# Antibody substitutions against a peptidase inhibitor I78 family protein

The target is a peptidase inhibitor I78 family protein from Pseudomonadota.

Target sequence: MTRLPIAGTFLLVALSLGACQTGTEQAEAGDPAGACRPESAQALAGRDKVSDDEAKALTGATLVRQLKPGDAATADYRRERVTIETDPTTGKIVRASCG

Starting antibody Fv, numbered sequentially along each chain: VH: QVQLVQSGAEVKKPGSSVKVSCKASGGTSRYHFISWVRQAPGQGLEWMGWIFRVYGTTNYAQKFQGRVIITADESSNTAYMELNSLKSEDTAVYYCAKIQITVDEETGIIHLIALSIWGQGTMVTVSS VL: DIVLTQTPLSLPVSLGDQASISCRSSQSLLDSDGYQQLHWYLQKPGQSPKLLIYKVSNRASGVPDRFSGSGSGTDFTLKISRVEAEDLGVYFCSQRRHIFQITFGAGTKLELK

Predicted structure:
Amino acid sequence: MTRLPIAGTFLLVALSLGACQTGTEQAEAGDPAGACRPESAQALAGRDKVSDDEAKALTGATLVRQLKPGDAATADYRRERVTIETDPTTGKIVRASCG
Amino acid sequence: QVQLVQSGAEVKKPGSSVKVSCKASGGTSRYHFISWVRQAPGQGLEWMGWIFRVYGTTNYAQKFQGRVIITADESSNTAYMELNSLKSEDTAVYYCAKIQITVDEETGIIHLIALSIWGQGTMVTVSS
Amino acid sequence: DIVLTQTPLSLPVSLGDQASISCRSSQSLLDSDGYQQLHWYLQKPGQSPKLLIYKVSNRASGVPDRFSGSGSGTDFTLKISRVEAEDLGVYFCSQRRHIFQITFGAGTKLELK
Repeated sequence: MTRLPIAGTFLLVALSLGACQTGTEQAEAGDPAGACRPESAQALAGRDKVSDDEAKALTGATLVRQLKPGDAATADYRRERVTIETDPTTGKIVRASCG
Repeated sequence: QVQLVQSGAEVKKPGSSVKVSCKASGGTSRYHFISWVRQAPGQGLEWMGWIFRVYGTTNYAQKFQGRVIITADESSNTAYMELNSLKSEDTAVYYCAKIQITVDEETGIIHLIALSIWGQGTMVTVSS
Repeated sequence: DIVLTQTPLSLPVSLGDQASISCRSSQSLLDSDGYQQLHWYLQKPGQSPKLLIYKVSNRASGVPDRFSGSGSGTDFTLKISRVEAEDLGVYFCSQRRHIFQITFGAGTKLELK
């Protein structure tokens, strides 16, 4: 397979053009109903810690991950989850995001 | 084989804003995570944030909270990074990069890994 | 924030030499799944960084097998078994322990003696 000439190009491009490698990131889940709403999740920052049920109600998430700063959590993303990081000394949400 | 092409160099005055574009092509996945990283002259790399292009989900580095806005236009396969209230220390090359992912086929869980493909960079110079 | 300390900051070599670059993390990079998100990038002069090694020891597509990564916990190493001219540039380690944070080491410049 051939090289891809691209204007202004400095991408490392495999030899194949549209060959067998295009499906490598094909797997995904489409989940419209249980999806966490990004703006609602971000709005949690600065508030007092919320319960899992409250987090679900506010964001639309069906799964909640509660963390402290520095917790060893996986770098994974779930469309149905809200991840909330709360400072245990202040009880305030430091940041929150869908995923 | 995603390719990322960024907008051209910009010269800006302090207090203004800049919006850098990053157009993706060649990918077939609906779920693109794009990260933004900058590099001041002679310095190292500094992560600014990422976006999940399809749903608009963003995460920002704490240093840039309130000043950076990362957006995407799905129809044009383009992500944007806007940095407001520019200062001279914001002079840097700004890169977009695709986040390498794997997807668990049973659960749909997406794992975010490394920055696998980088754009060519956009020099932003902030000077009086 | 997790701080990554690279040593040395400059590594002069002759072509054909072995090279070894250290990256030390201020905290363990082991996540709850047992993986360590420690990555290596090469930036050649005037170019964008390019992914070299991900998750400690996995070579990115097109990276020659003379590059290898190893390490665990807080201590990580990139090795080049035989340096070639195309390997010269600045090497950065990077971590992504969870979705809220990516940090980079300061870089190690691999240059000719």

Every structure and binding outcome described here is computed rather than measured.

## 1. Heavy G56D/N59Y, light I99Y

Predicted binding is about the same, so the starting design remains the parent sequence. Heavy Y59 trades a hydrogen bond to target S97 for one to R95, while heavy D56 only grazes the target. Light Y99 leaves target A75 and hydrogen-bonds to the backbone at A73 and C98. The antibody shifts, and light D31 and R97 lose contacts, which may offset these gains.

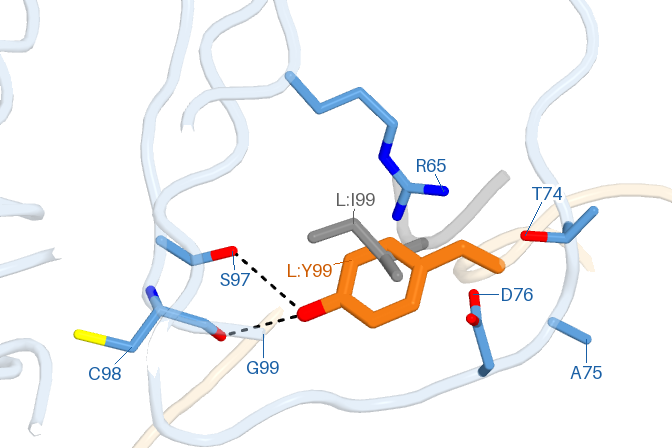
Light I99Y near target A75, C98 and G99, with the old side chain in gray, the new one in orange and target residues in blue. In every panel, a dashed line is a polar contact in that particular model; the text goes by what most predictions agree on, which may be fewer bonds.

## 2. Heavy T58S/I110V/L112A

The modelled interaction gets weaker. In the parent sequence, heavy T58 hydrogen-bonds to target Q42, while heavy I110 and L112 pair backbone to backbone with target Y77 and A75. Each substitution trims a side chain, possibly removing support for those bonds. The mutant cannot be placed reliably on the target, so this explanation is tentative.

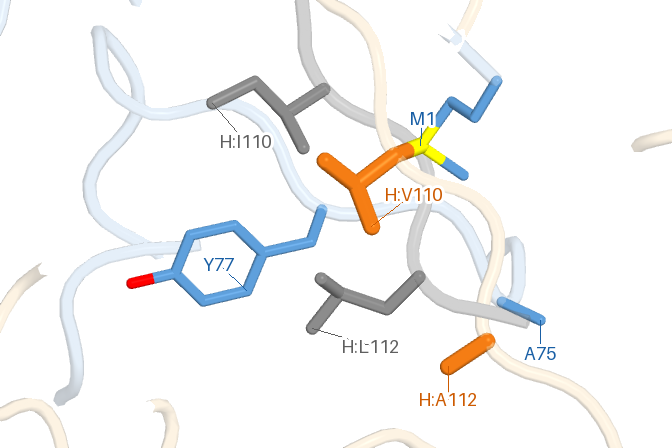
Heavy I110V/L112A with target A75 and Y77.

## 3. Heavy F52L/Y55F/T57I, light R97L

This mutant leaves predicted binding essentially unchanged and is not kept. Heavy L52 still rests against target Y77, heavy F55 against R79 and light L97 against A72. Heavy I57 has no hydroxyl and loses the hydrogen bond to target Y77. Light R97's bond to the target G70 backbone also goes, but light Q27 takes it over, perhaps compensating.

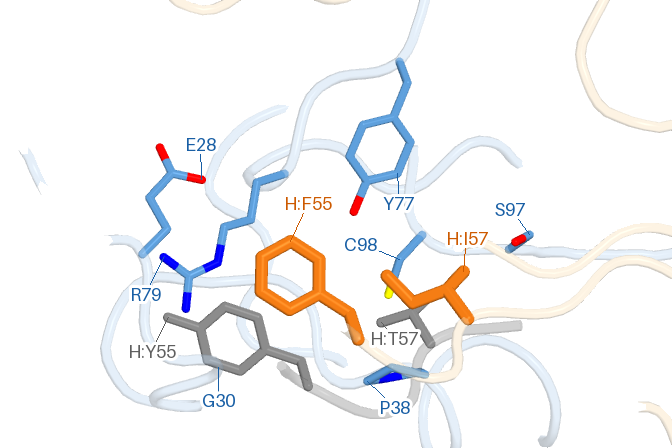
Heavy T57I/Y55F near target P38, Y77 and R79.

## 4. Heavy S29L/I109T, light I99Y

The computed effect is roughly neutral, and the parent sequence stays. Heavy 29 has no lasting target contact in either form, and heavy T109 lies against target D76 and R78 as isoleucine does. Light Y99 reaches target T83 and G99 and hydrogen-bonds to S97 and the C98 backbone. Those gains may be cancelled as the antibody shifts and heavy T58 loses a hydrogen bond to target Q42.

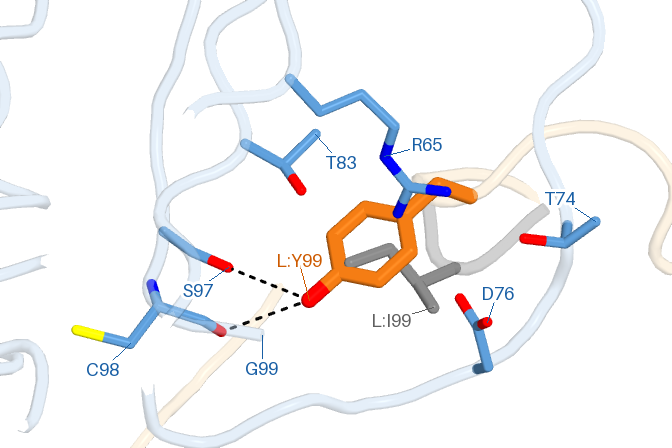
Light I99Y near target T83, S97, C98 and G99, with the old binder laid onto the new pose.

## 5. Heavy T57S, light I99F

Predicted binding is stronger, and this mutant becomes the parent sequence. Heavy S57 stays against target P38 and Y77, but its hydrogen bond moves from Y77 to the C98 backbone. As the pose adjusts, light F99 moves from target A75 to T83, on a strand. A flat ring may cover that surface better than branched isoleucine, although either substitution could account for the gain.

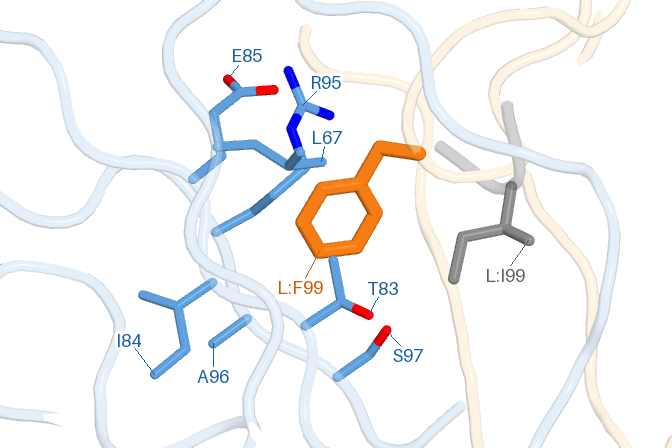
Light I99F near target L67, T83 and E85.

## 6. Light R97P/H98T

This pair in CDR-L3 is predicted to destabilize the complex. Light P97 loses arginine's contact with target A72. Light T98 touches target L67 and A73 but lacks histidine's hydrogen bonds to E85 and the D71 backbone. Proline restricts backbone geometry and may reshape the loop. The antibody also shifts, costing heavy S57 and T58 hydrogen bonds.

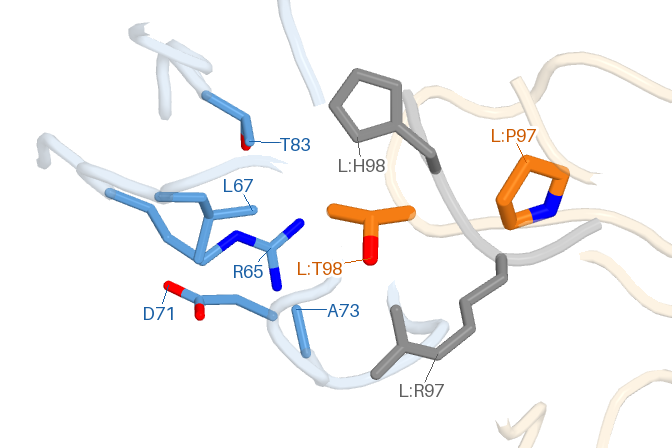
Light H98T/R97P near target L67, D71 and A73, with the old binder laid onto the new pose.

## 7. Heavy Y55P/S57N/N59T, light F100Q

The combination is computed to be unfavorable. Heavy P55 gives up tyrosine's packing against target P38 and its hydrogen bond to the C36 backbone. Heavy N57 bonds to target Y77 instead of C98. Heavy 59 and light 100 make little or no contact before or after, so the visible losses point mainly to heavy 55 and 57 in CDR-H2.

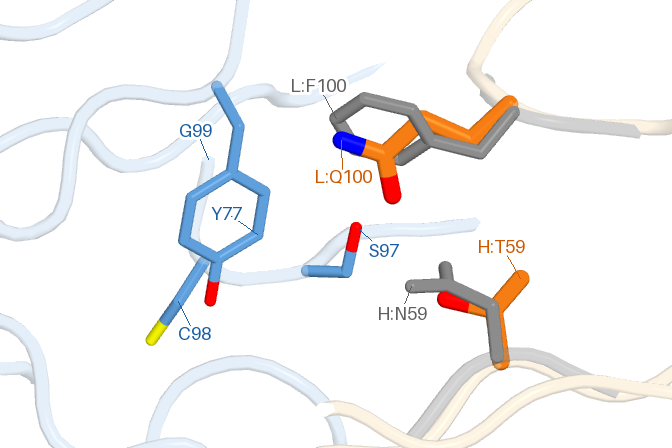
Light F100Q and heavy N59T with target Y77, S97 and C98, the old binder laid onto the new pose.

## 8. Heavy F52A/G56F, light D31G/D33N

Predicted binding is weaker with these substitutions. Heavy A52 still touches target Y77, but a methyl group offers far less surface than a ring. Heavy F56 adds bulk while only brushing target P38. Light G31 and N33 both draw back from target T74. Thinner packing around Y77 and T74 is a plausible cause.

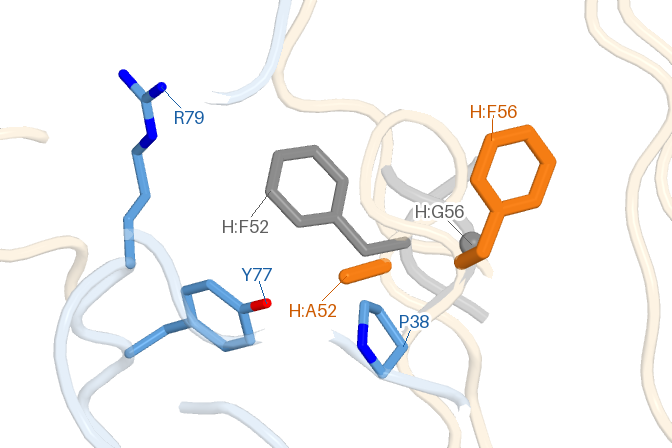
Heavy G56F/F52A near target P38, Y77 and R79.

## 9. Heavy R30N/I109Y, light F99Y

The modelled interaction gets much weaker. No dependable pose emerges, so only the old contacts offer clues. Heavy R30 has no steady partner in the parent sequence, whereas heavy I109 lies against target D76 and R78, and light F99 against T83. Tyrosine might crowd either site, but the cause remains unresolved.

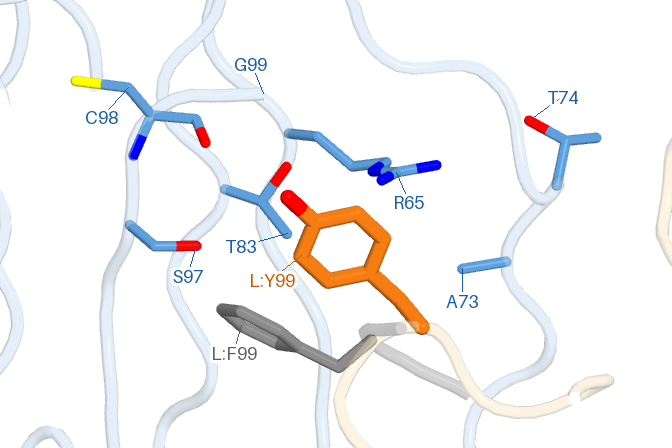
Light F99Y near target T83, S97 and C98, with the mutant laid onto the earlier design's pose.

## 10. Heavy H32Q/I101T/V103L/I109T

These substitutions are predicted to stabilize the complex and are carried forward. Only heavy 109 steadily touches the target, keeping its place against D76 and R78. Small, polar threonine may suit these charged neighbors, though mutant 4 includes it without a net gain. The other substitutions could act through loop shape: the pose shifts, and light F99 gains contact with target D76.

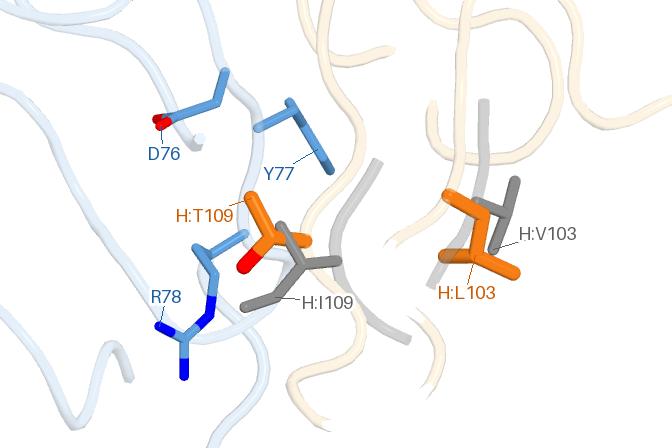
Heavy I109T/V103L near target D76, Y77 and R78.

## 11. Heavy T109I, light S32T/H98S

Here predicted binding is weaker. The restored heavy I109 meets the same target residues as threonine, and light 32 remains at the fringe of target T74. Light S98 loses histidine's hydrogen bond to the target D71 backbone, probably because it is too short. Neighboring light F99 also loses its backbone bond to target A73 and its contact with D76, so the reversion at heavy 109 need not be the cause.

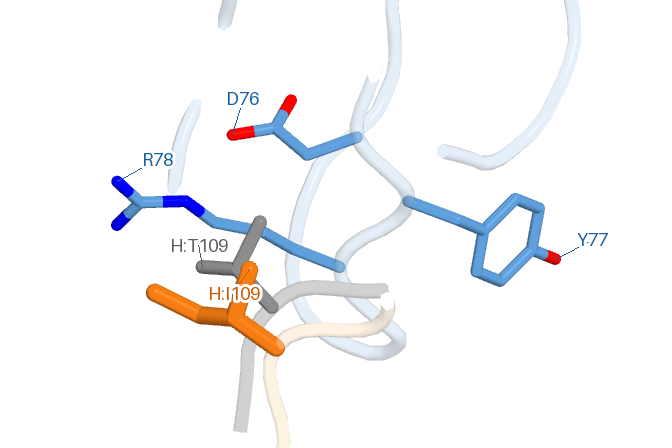
Heavy T109I beside target D76, Y77 and R78.

## 12. Heavy H111Y, light D33N/R96H

The modelled interaction gets much stronger, making this the new parent sequence. Heavy Y111 settles against target T74 and D76, where histidine makes only glancing contact. Light N33 removes a negative charge close to target D76, and light H96 keeps the contact with A75. Light S32 gains hydrogen bonds to target T74.

Fuller packing and less repulsion probably both help along this loop. Neither is tested alone, and light D33N also appears in the unfavorable mutant 8.

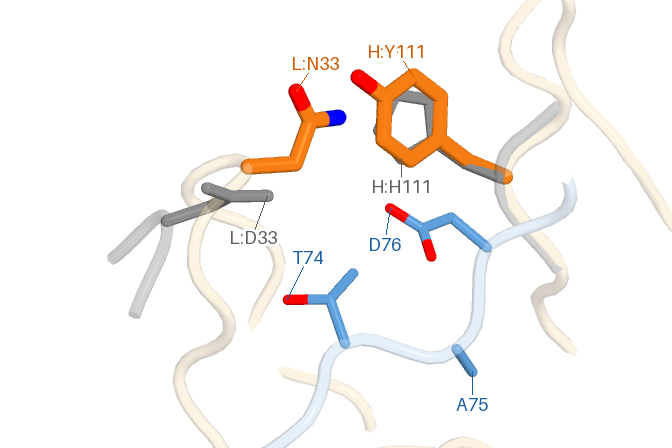
Heavy H111Y and light D33N beside target T74, A75 and D76.

## 13. Heavy Y55R/N59S, light F99Y

These changes are computed to be unfavorable. Heavy R55 leaves target R79 and forms a salt bridge with target D31, while heavy S59 nearly loses touch with S97. Light Y99 keeps most of phenylalanine's contacts and adds hydrogen bonds to target S97 and the C98 backbone. However, the pose shifts and light D31 and S32 loosen their hold on target T74. New polar contacts apparently do not repay the losses.

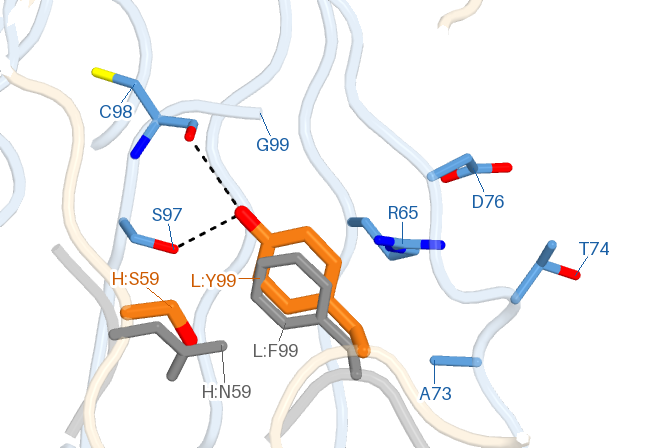
Light F99Y and heavy N59S near target R65, S97 and C98.

## 14. Light N33G/R97W/F99Y

Predicted binding is weaker for this mutant. Light G33 loses a marginal contact with target T74. Light W97 still touches target A72 but lacks the parent sequence's hydrogen bonds to the A73 and A75 backbone. Light Y99 again bonds to target S97 and C98, while heavy T58 and N59 lose their contacts with S97. The added hydroxyl may therefore displace existing interactions.

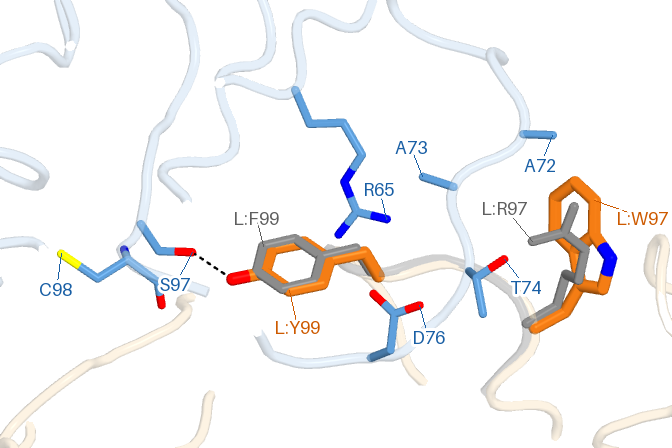
Light F99Y/R97W near target A72, A73, S97 and C98.

## 15. Heavy F33G, light S32L/H96Y/F99W

This set is predicted to destabilize the complex severely. Heavy G33 removes a ring from beside target Y77, and light L32 loses serine's hydrogen bonds to T74. Light Y96 only skims target A75. Light W99 retains little of phenylalanine's broad contact with target R65, D76, T83, S97 and G99, suggesting that it is too large. With so many sites disrupted, no single substitution can be blamed.

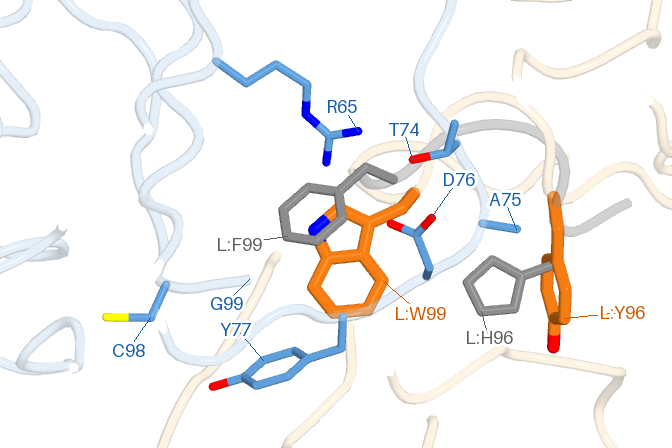
Light F99W/H96Y near target R65, A75 and D76.

## 16. Heavy Y55G, light H98F

The modelled interaction gets weaker with this pair. Heavy G55 has no side chain to lay against target R79. Light F98 contacts target L67, D71 and A73, but its ring cannot donate histidine's hydrogen bond to the D71 backbone. The antibody shifts, bringing heavy R30 near the like-charged target R79 and breaking CDR-H2 bonds to Y77 and S97, which probably outweighs the added packing.

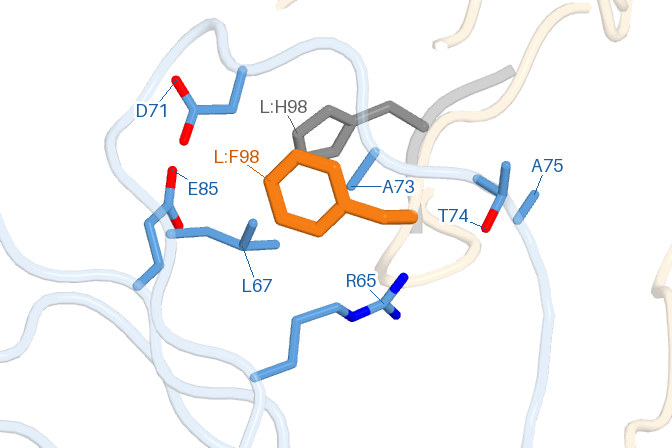
Light H98F near target L67, D71 and A73.

## 17. Heavy F33H/I110L/L112Y

Predicted binding is much weaker. Heavy L110 and Y112 preserve the backbone pairing with target Y77 and A75, and Y112 even extends to D76 and Y77. Heavy H33, however, scarcely reaches target Y77, and heavy S57 loses its hydrogen bond to that residue. A poorer fit around the tyrosine is plausible, though the contacts do not fully explain so large a drop.

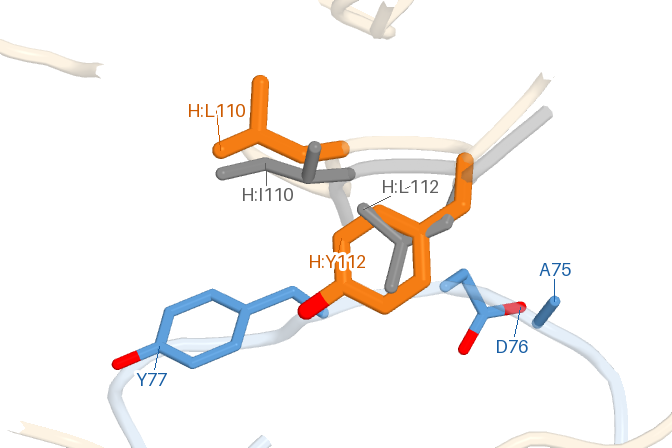
Heavy I110L/L112Y beside target A75, D76 and Y77, with the old binder laid onto the new pose.

## What the predictions favor

Mutant 12 is the best design overall, with a confidently modelled interface and much stronger predicted binding than the start. It carries heavy H32Q/T57S/I101T/V103L/I109T/H111Y and light D33N/R96H/I99F.

Final sequence: VH: QVQLVQSGAEVKKPGSSVKVSCKASGGTSRYQFISWVRQAPGQGLEWMGWIFRVYGSTNYAQKFQGRVIITADESSNTAYMELNSLKSEDTAVYYCAKIQTTLDEETGTIYLIALSIWGQGTMVTVSS VL: DIVLTQTPLSLPVSLGDQASISCRSSQSLLDSNGYQQLHWYLQKPGQSPKLLIYKVSNRASGVPDRFSGSGSGTDFTLKISRVEAEDLGVYFCSQHRHFFQITFGAGTKLELK

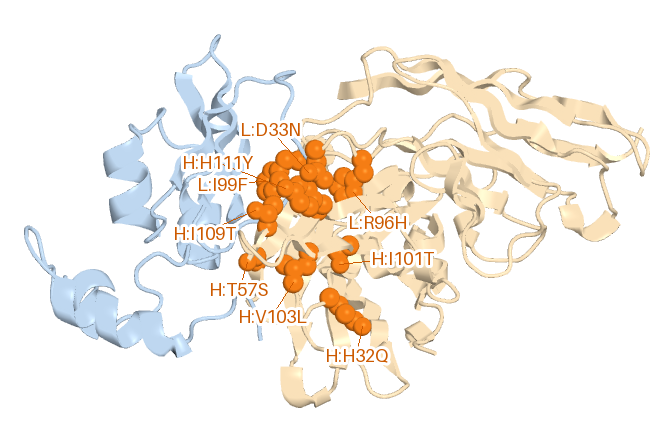
The final complex, with the target in pale blue, the antibody in pale orange and side chains that differ from the start as orange spheres.

Because substitutions are always tested in groups, preferences at single positions are inferences. The predictions favor a close fit along the target loop from D71 to R79. Target Y77 is surrounded by heavy F33, W50, F52 and I110, with a hydrogen bond from the small heavy S57. These positions appear to want nonpolar bulk, although leucine at heavy 52 is tolerated in one combination, as is an aromatic ring without its hydroxyl at heavy 55, beside target R79.

Heavy I110 and L112 and light R97 and F99 pair with this loop's backbone. Around target T74 and D76, the favored arrangement is an aromatic at heavy 111, small polar residues at heavy 109 and light 32, and neutral asparagine at light 33. Histidine at light 98 supplies a donor for the target D71 backbone.

On the target's strands, the predictions favor phenylalanines at light 99 and 100, covering R65, L67, T83 and E85, while heavy T58 and N59 engage S97 and T58 also bonds to helical Q42. They argue against negative charge near target D76, stripping rings from around Y77 or R79, and enlarging light F99 to tyrosine or tryptophan, even when the larger residue offers new hydrogen bonds.